Scientist: The target is 6-carboxy-5,6,7,8-tetrahydropterin synthase from Desulfallaceae: MDNNIIAYITKVFTFDSAHSLPNYPGHCRNIHGHTYKLEVTVKGEINNETGMVMDFYDLKHLVKEHVISKLDHCYLNDVLPCVPTAENIAVWICQLIKVKSPSLYQVKLWETPTSCVEVYAADV

The starting design is a 63-residue minibinder: NEQAEAEERLRVILGLLLRRFREGEKSAREVIKYARELGEKNPNLRHLVEEFIEVVRKEAAAQ

Predicted complex (target, then binder):
Amino acid sequence: MDNNIIAYITKVFTFDSAHSLPNYPGHCRNIHGHTYKLEVTVKGEINNETGMVMDFYDLKHLVKEHVISKLDHCYLNDVLPCVPTAENIAVWICQLIKVKSPSLYQVKLWETPTSCVEVYAADV
Amino acid sequence: NEQAEAEERLRVILGLLLRRFREGEKSAREVIKYARELGEKNPNLRHLVEEFIEVVRKEAAAQ
């Protein structure tokens, strides 16, 4: 039996995007933008040879290449297949990363400094 | 209409880039690069990108 210690590693990213919520009452119908903060957490055993769950460099590259490059300085309504609420954006990101990294544990997306959505890989 | 919406989208995104530049979180080079990419996607709106670039260049030179 393998008794390796489980750890969680997180990388933090930002992206600046515009969106609108056309079916929602109020000012959210208008085009507006946010600086989003994205936290991506991977869970796994600490590898006895490397001392790592995953190389932070590999996690950074994966998220920048497959997520940030598609969202940063973009109009999100043209990128996502659904209304780009913080919830739907976080789910889309989680699903996309999960395909590339089975160790994905959680995505946390901050739409403002005080408002976030958490999506667990197990729940998508 | 689609043209007016495309212009509004671009103005919002350029506004975000300008704020990030002014905050010191993105360099002038970065925000100009991204603005040019946006202009390539919307050739009819290139004049807005050039106005943005001029603003960034002026502010960068004043620093």

Where do they meet?

Colleague: On the target's strand residues Thr14 to Ala18 and His32 to Thr35, and its loop residues Ile31 and His73 to Tyr75. The binder's first helix supplies most contacts, with others from a loop and the second helix. Structures and binding outcomes alike are computed, not measured. Each variant is compared with the reference, the best design so far.

Scientist: Does R9Q/V12E/L17Q undermine what the starting design does well?

Colleague: Yes, predicted binding falls sharply, and the variant has no reliable placement. In the reference, binder Arg9 pairs with target Asp78, binder Val12 nestles against target Ala18, Ile31 and His32, and binder Leu17 grazes target His73. Burying a charge at position 12 may be costly, but the changes can't be separated.

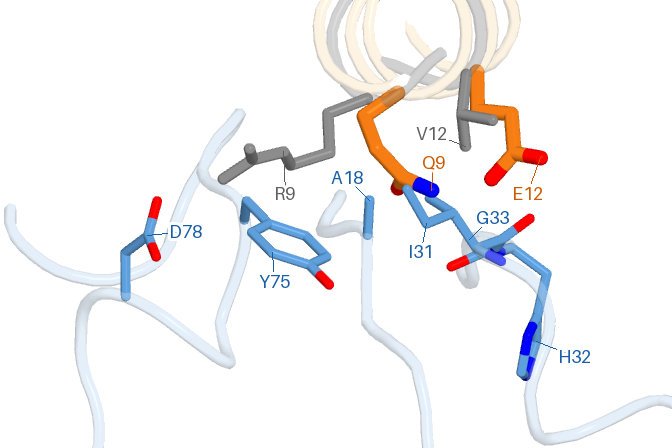
R9Q/V12E overlaid on the reference pose near target Ala18, Ile31, His32, Tyr75 and Asp78, with old side chains gray, new ones orange and target residues blue. Each close-up shows one of several predicted models, with close polar atoms joined by dashes; the discussion ignores those that don't recur across predictions.

Scientist: Claim: R20V makes a better binder than the reference. Agree or disagree?

Colleague: Disagree; it is predicted to bind far worse. Arg20, on the binder's first helix, hydrogen-bonds to target Thr14 and forms a salt bridge with target Asp16. Valine has neither the reach nor the charge for that, which probably explains why no convincing complex emerges.

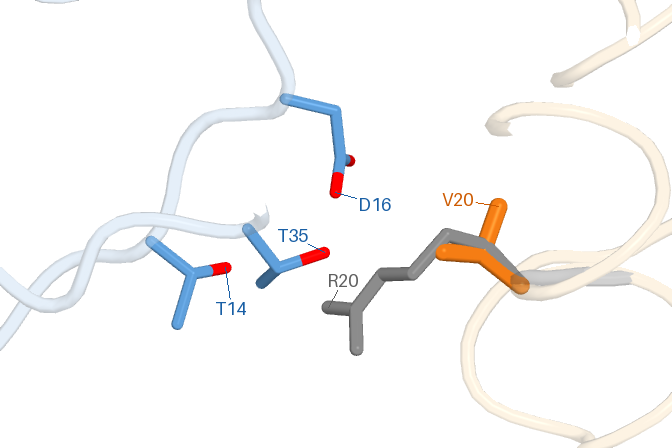
R20V overlaid on the reference pose beside target Thr14, Asp16 and Thr35.

Scientist: Tell me if V12I/K26L/E37L compromises binding.

Colleague: Yes, severely in the prediction, which leaves the binder's placement uncertain. Its loop residue Lys26 normally pairs with target Asp16 and Asp72, while its second-helix Glu37 hydrogen-bonds to target His73. Leucines can do neither, and isoleucine may crowd position 12. Any of these could contribute.

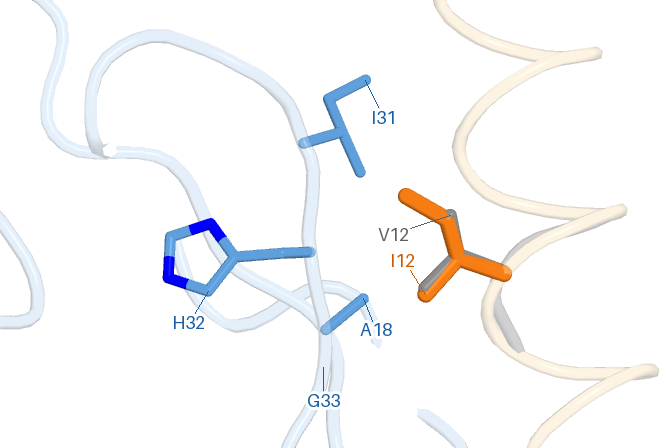
V12I overlaid on the reference pose among target Ala18, Ile31, His32 and Gly33.

Scientist: Would L16A/R20S/E37L hurt the binder's grip?

Colleague: Yes, the modelled grip is far weaker, with no dependable bound arrangement. Binder Leu16 lies across target Asp16, Ser17, Gly33 and His34 in the reference. Alanine would cover less of those strands, while the other changes remove the binder's Arg20 and Glu37, so packing and polar bonding plausibly suffer together.

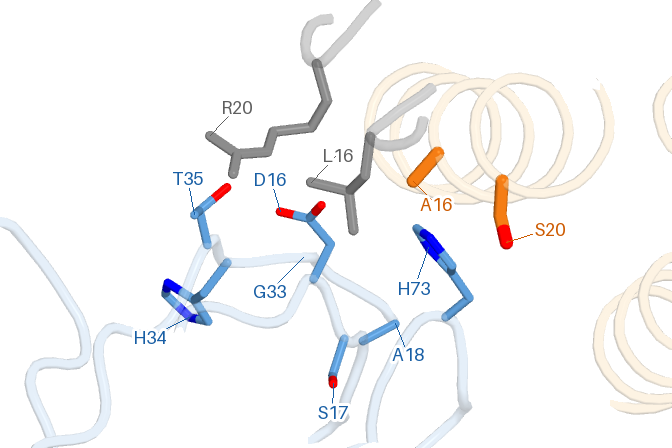
L16A/R20S with target Asp16, Ser17, Gly33, His34 and Thr35.

Scientist: Does L17I/E25S/Y34R bind more tightly than the reference?

Colleague: No; predicted binding is weaker. In the reference, binder Tyr34 rests against target His73, which binder Leu17 skims, while binder Glu25 makes no lasting contact. The changes may disturb the fit around that histidine, but the variant's geometry is too uncertain to tell.

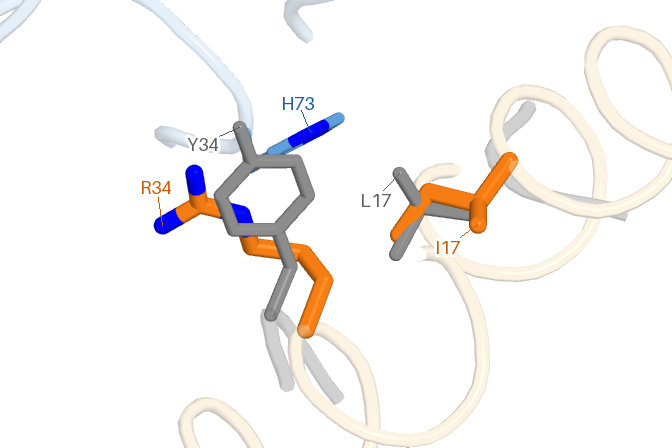
Y34R/L17I beside target His73.

Scientist: What is the expected effect of E8Y/K26R?

Colleague: Essentially none is expected, so the starting design remains the reference. Binder Tyr8 leans on target Ile31 as the glutamate does, and binder Arg26 keeps the salt bridges to target Asp16 and Asp72. Both replacements seem simply to fill the existing roles.

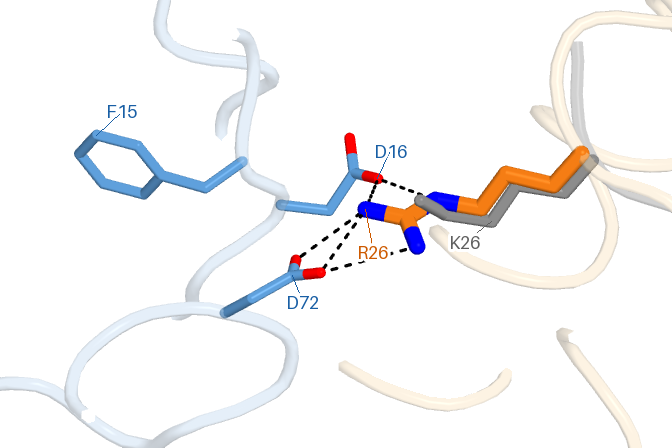
K26R with target Phe15, Asp16 and Asp72.

Scientist: Does V12A/I13S/L38T undermine the reference's interface?

Colleague: Yes, the computed loss is large, and no clear pose results. Binder Ile13 ordinarily sits against target Ala18, His73 and Cys74, while binder Leu38 just brushes that histidine. Shrinking both Val12 and Ile13 probably strips nonpolar surface from the binder's first helix, though neither change is isolated.

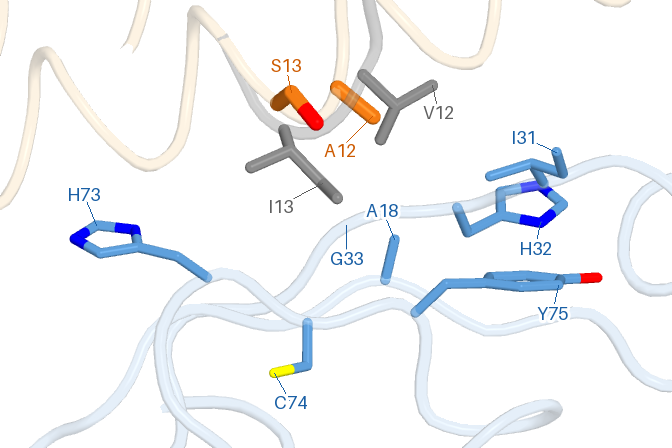
V12A/I13S with target Ala18, Ile31, His32, His73 and Cys74.

Scientist: Claim: E5I/V12G/R20A improves on the reference. Agree or disagree?

Colleague: Disagree; modelled binding is much worse, without a trustworthy placement. Binder Glu5 only skims target Ile31, so the other changes are likelier causes. Glycine removes the side chain facing target Ala18 and can destabilize a helix, and alanine can't reproduce arginine's bonds to target Thr14 and Asp16.

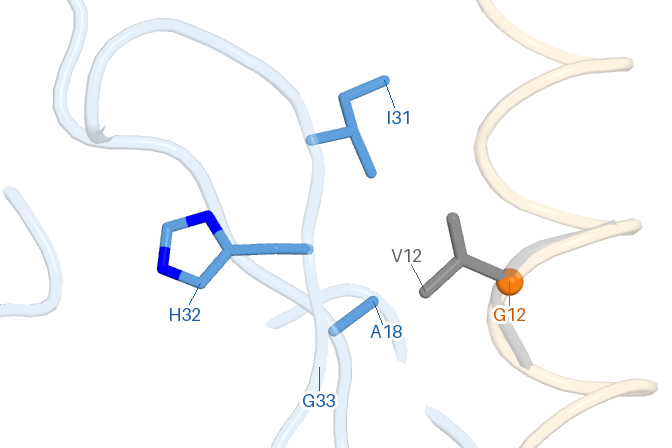
V12G overlaid on the reference pose near target Ala18, Ile31, His32 and Gly33.

Scientist: Tell me whether E8D/L17A/R20M compromises binding.

Colleague: Yes, predicted binding drops steeply, and the new contacts can't be established. Binder positions 8 and 17 become shorter beside target Ile31 and His73. Methionine at 20 is long but uncharged, which fits the idea that target Asp16 wants a positive partner, although the accompanying changes prevent a clean test.

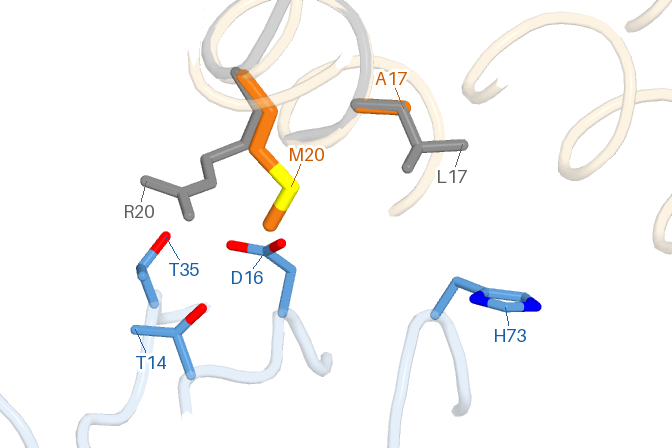
R20M/L17A overlaid on the reference pose with target Thr14, Asp16, Thr35 and His73.

Scientist: Would R9I hurt the grip on the target?

Colleague: No, it is predicted to improve it, and this becomes the reference. Binder Ile9 keeps arginine's contact with target Ile31 and Tyr75 but gives up the salt bridge to target Asp78. Binder Lys26 also loses its bridge to target Asp16, and binder Glu37 its hydrogen bond to target His73. A compact hydrophobic side chain apparently suits that nonpolar patch enough to outweigh those losses.

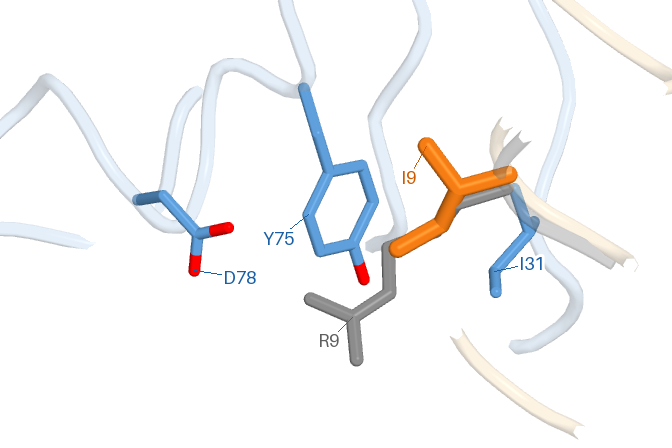
R9I with target Ile31, Tyr75 and Asp78.

Scientist: Does adding E5Q/V12T give tighter binding than this reference?

Colleague: Yes, computed binding is tighter, and both changes carry forward. Binder Gln5 lightly touches target Tyr75 as well as Ile31. Binder Thr12 stays against target Ala18 and His32 but no longer against Ile31. Threonine keeps valine's size and branching, which may preserve the fit, but the contacts don't clearly explain the gain or show which change supplies it.

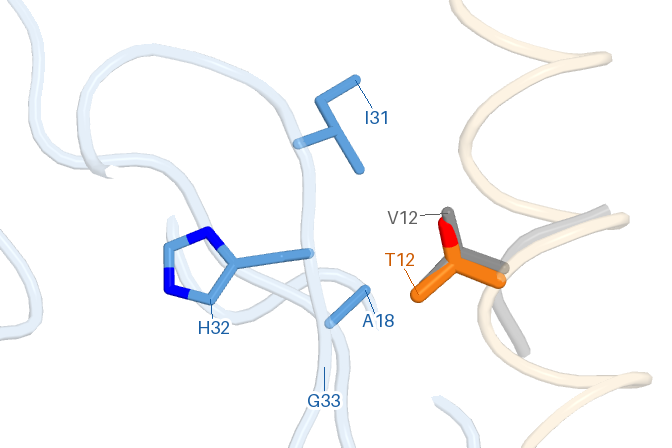
V12T among target Ala18, Ile31, His32 and Gly33.

Scientist: Briefly, what should R19Y do to binding?

Colleague: It is expected to diminish it. Arg19, on the binder's first helix, hydrogen-bonds to target Thr35, whereas tyrosine finds no consistent partner. Its rigid ring presumably can't put a polar group where the flexible arginine does, so Arg19 stays.

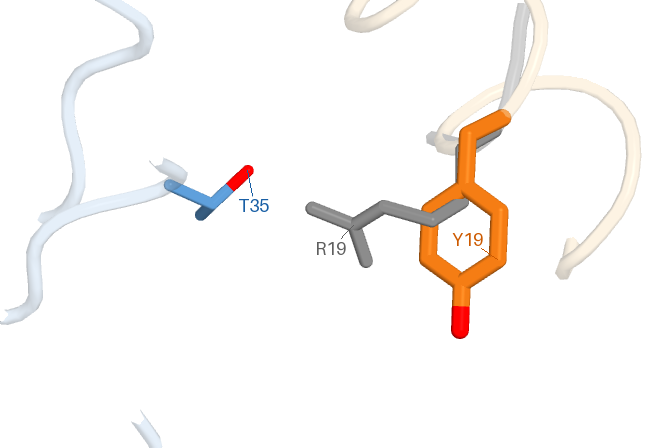
R19Y beside target Thr35.

Scientist: Does E8A/Y34D/L48I undermine what the reference does well?

Colleague: No, it builds on it, with better predicted binding, and becomes the reference. Binder Ala8 still meets target Ile31, binder Asp34 still meets target His73, and position 48, in the binder's third helix, has no regular contact either way. Binder Gln5 now settles against target Ile31. That may help, but no single change can take the credit.

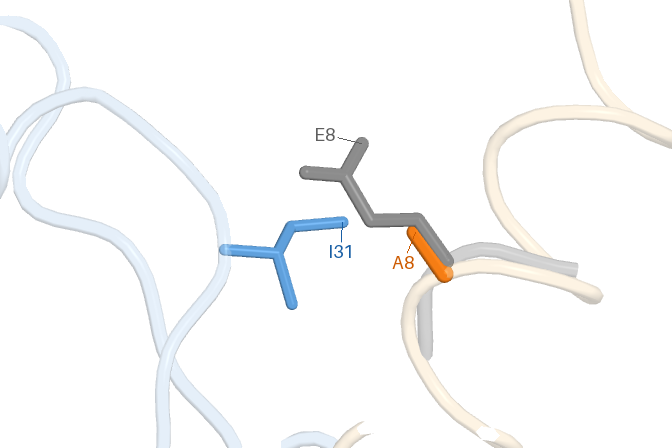
E8A beside target Ile31.

Scientist: Claim: R19Q/R20H/L38P binds better than the reference. Agree or disagree?

Colleague: Disagree; it is modelled to bind worse. Binder Gln19 loses the hydrogen bond to target Thr35. Binder His20 hydrogen-bonds to target Asp16 and Thr35, but lacks arginine's salt bridge and its bond to target Thr14. Proline at 38 loses a glancing contact with target His73 and may distort the second helix. Binder Ile13 gains contact with target Ser17 and Ala18, apparently too little to compensate.

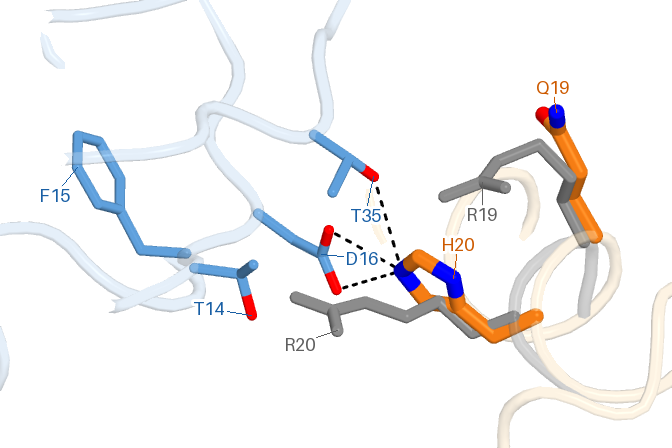
R20H/R19Q with target Thr14, Phe15, Asp16 and Thr35.

Scientist: Tell me if L16F/L17F/R20V compromises binding.

Colleague: Yes, the predicted loss is large, with no credible bound position. In the reference, binder Leu16 fits against target Asp16, Gly33 and His34, and binder Leu17 brushes target Asp16 and His73. Phenylalanines might crowd that surface, but R20V alone is very damaging in the starting design, so the rings aren't necessarily responsible.

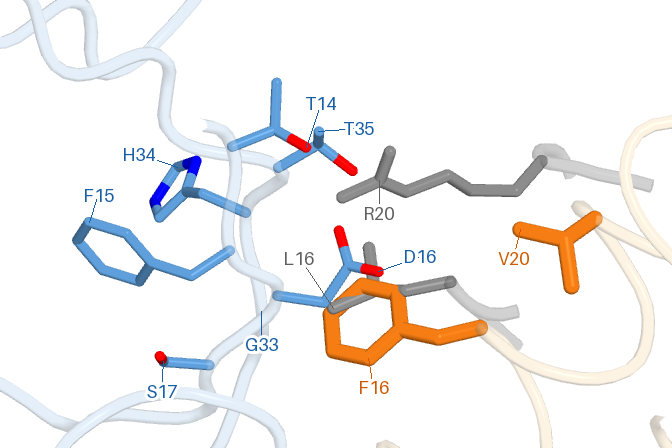
L16F/R20V with target Thr14, Asp16, Gly33, His34 and Thr35.

Scientist: Would I13M hurt the binder's grip?

Colleague: Yes, it is predicted to weaken it greatly. In the current reference, binder Ile13 rests against target His73; methionine reaches target Asp16 and Ser17 as well. Those wider contacts don't explain the loss. Possibly the flexible chain costs more to hold in place, or fits less neatly than branched isoleucine.

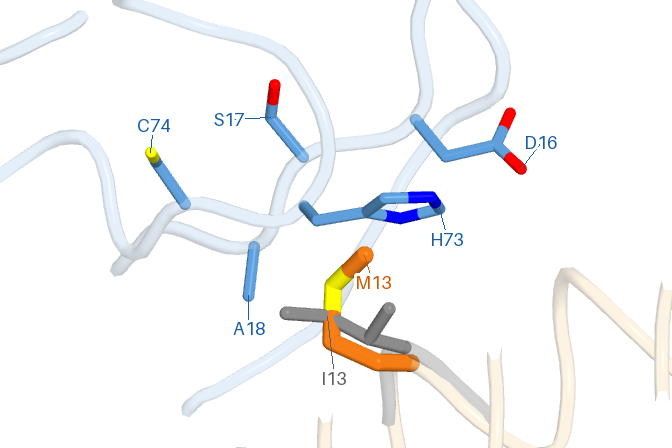
I13M with target Asp16, Ser17, Ala18, His73 and Cys74.

Scientist: Does A8I/I13M bind more tightly than the reference?

Colleague: No; computed binding is weaker, though the drop is smaller than with I13M alone. Binder Ile8 keeps contact with target Ile31, and binder Met13 touches target Asp16, Ser17, Ala18 and His73. The binder's Leu38 now presses against that histidine and its Lys41 hydrogen-bonds to the histidine's backbone, while its Thr12 leaves target Ala18. A8I may soften methionine's penalty by shifting the fit, but neither change is kept.

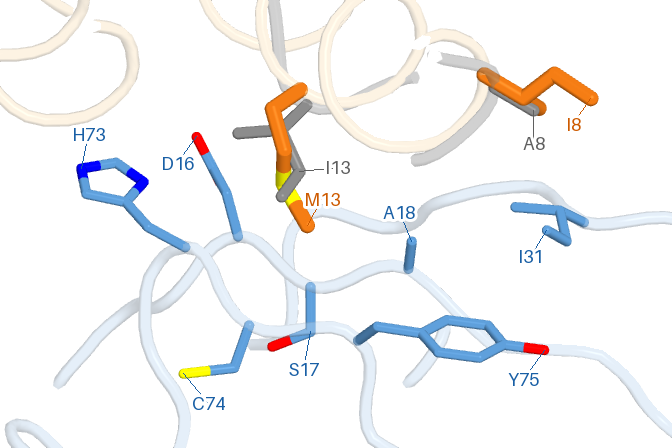
I13M/A8I with target Asp16, Ser17, Ala18, Ile31 and His73.

Scientist: Which design is best overall?

Colleague: The one carrying E5Q/E8A/R9I/V12T/Y34D/L48I, with a confidently modelled interface and far better predicted binding than the start: NEQAQAEAILRTILGLLLRRFREGEKSAREVIKDARELGEKNPNLRHIVEEFIEVVRKEAAAQ

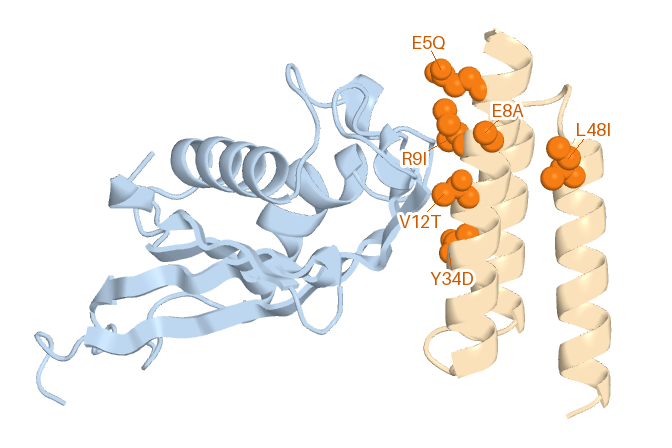
The final complex, with the target pale blue, the binder pale orange and side chains that differ from the start as orange spheres.

Scientist: What does this target want from a binder?

Colleague: The predictions favor a helix with a mostly nonpolar stretch followed by long polar side chains. On the binder, that means hydrophobic Ile9 against target Ile31 and Tyr75, the only gain traced to a single change. It also means a small branched residue at 12, threonine or valine, against target Ala18 and His32, isoleucine at 13 against target His73, and leucine at 16 across the strands. Binder Arg19 then bonds to target Thr35, and binder Arg20 to target Thr14 and Asp16.

The edges look more permissive: binder position 8 accepts glutamate, tyrosine or alanine, and glutamine at 5 and aspartate at 34 both appear in improved variants. The predictions argue against replacing either of those arginines or putting methionine at 13. Less certainly, since those changes come in combinations, they also disfavor shrinking, enlarging or charging position 12, and altering the size of binder Leu16.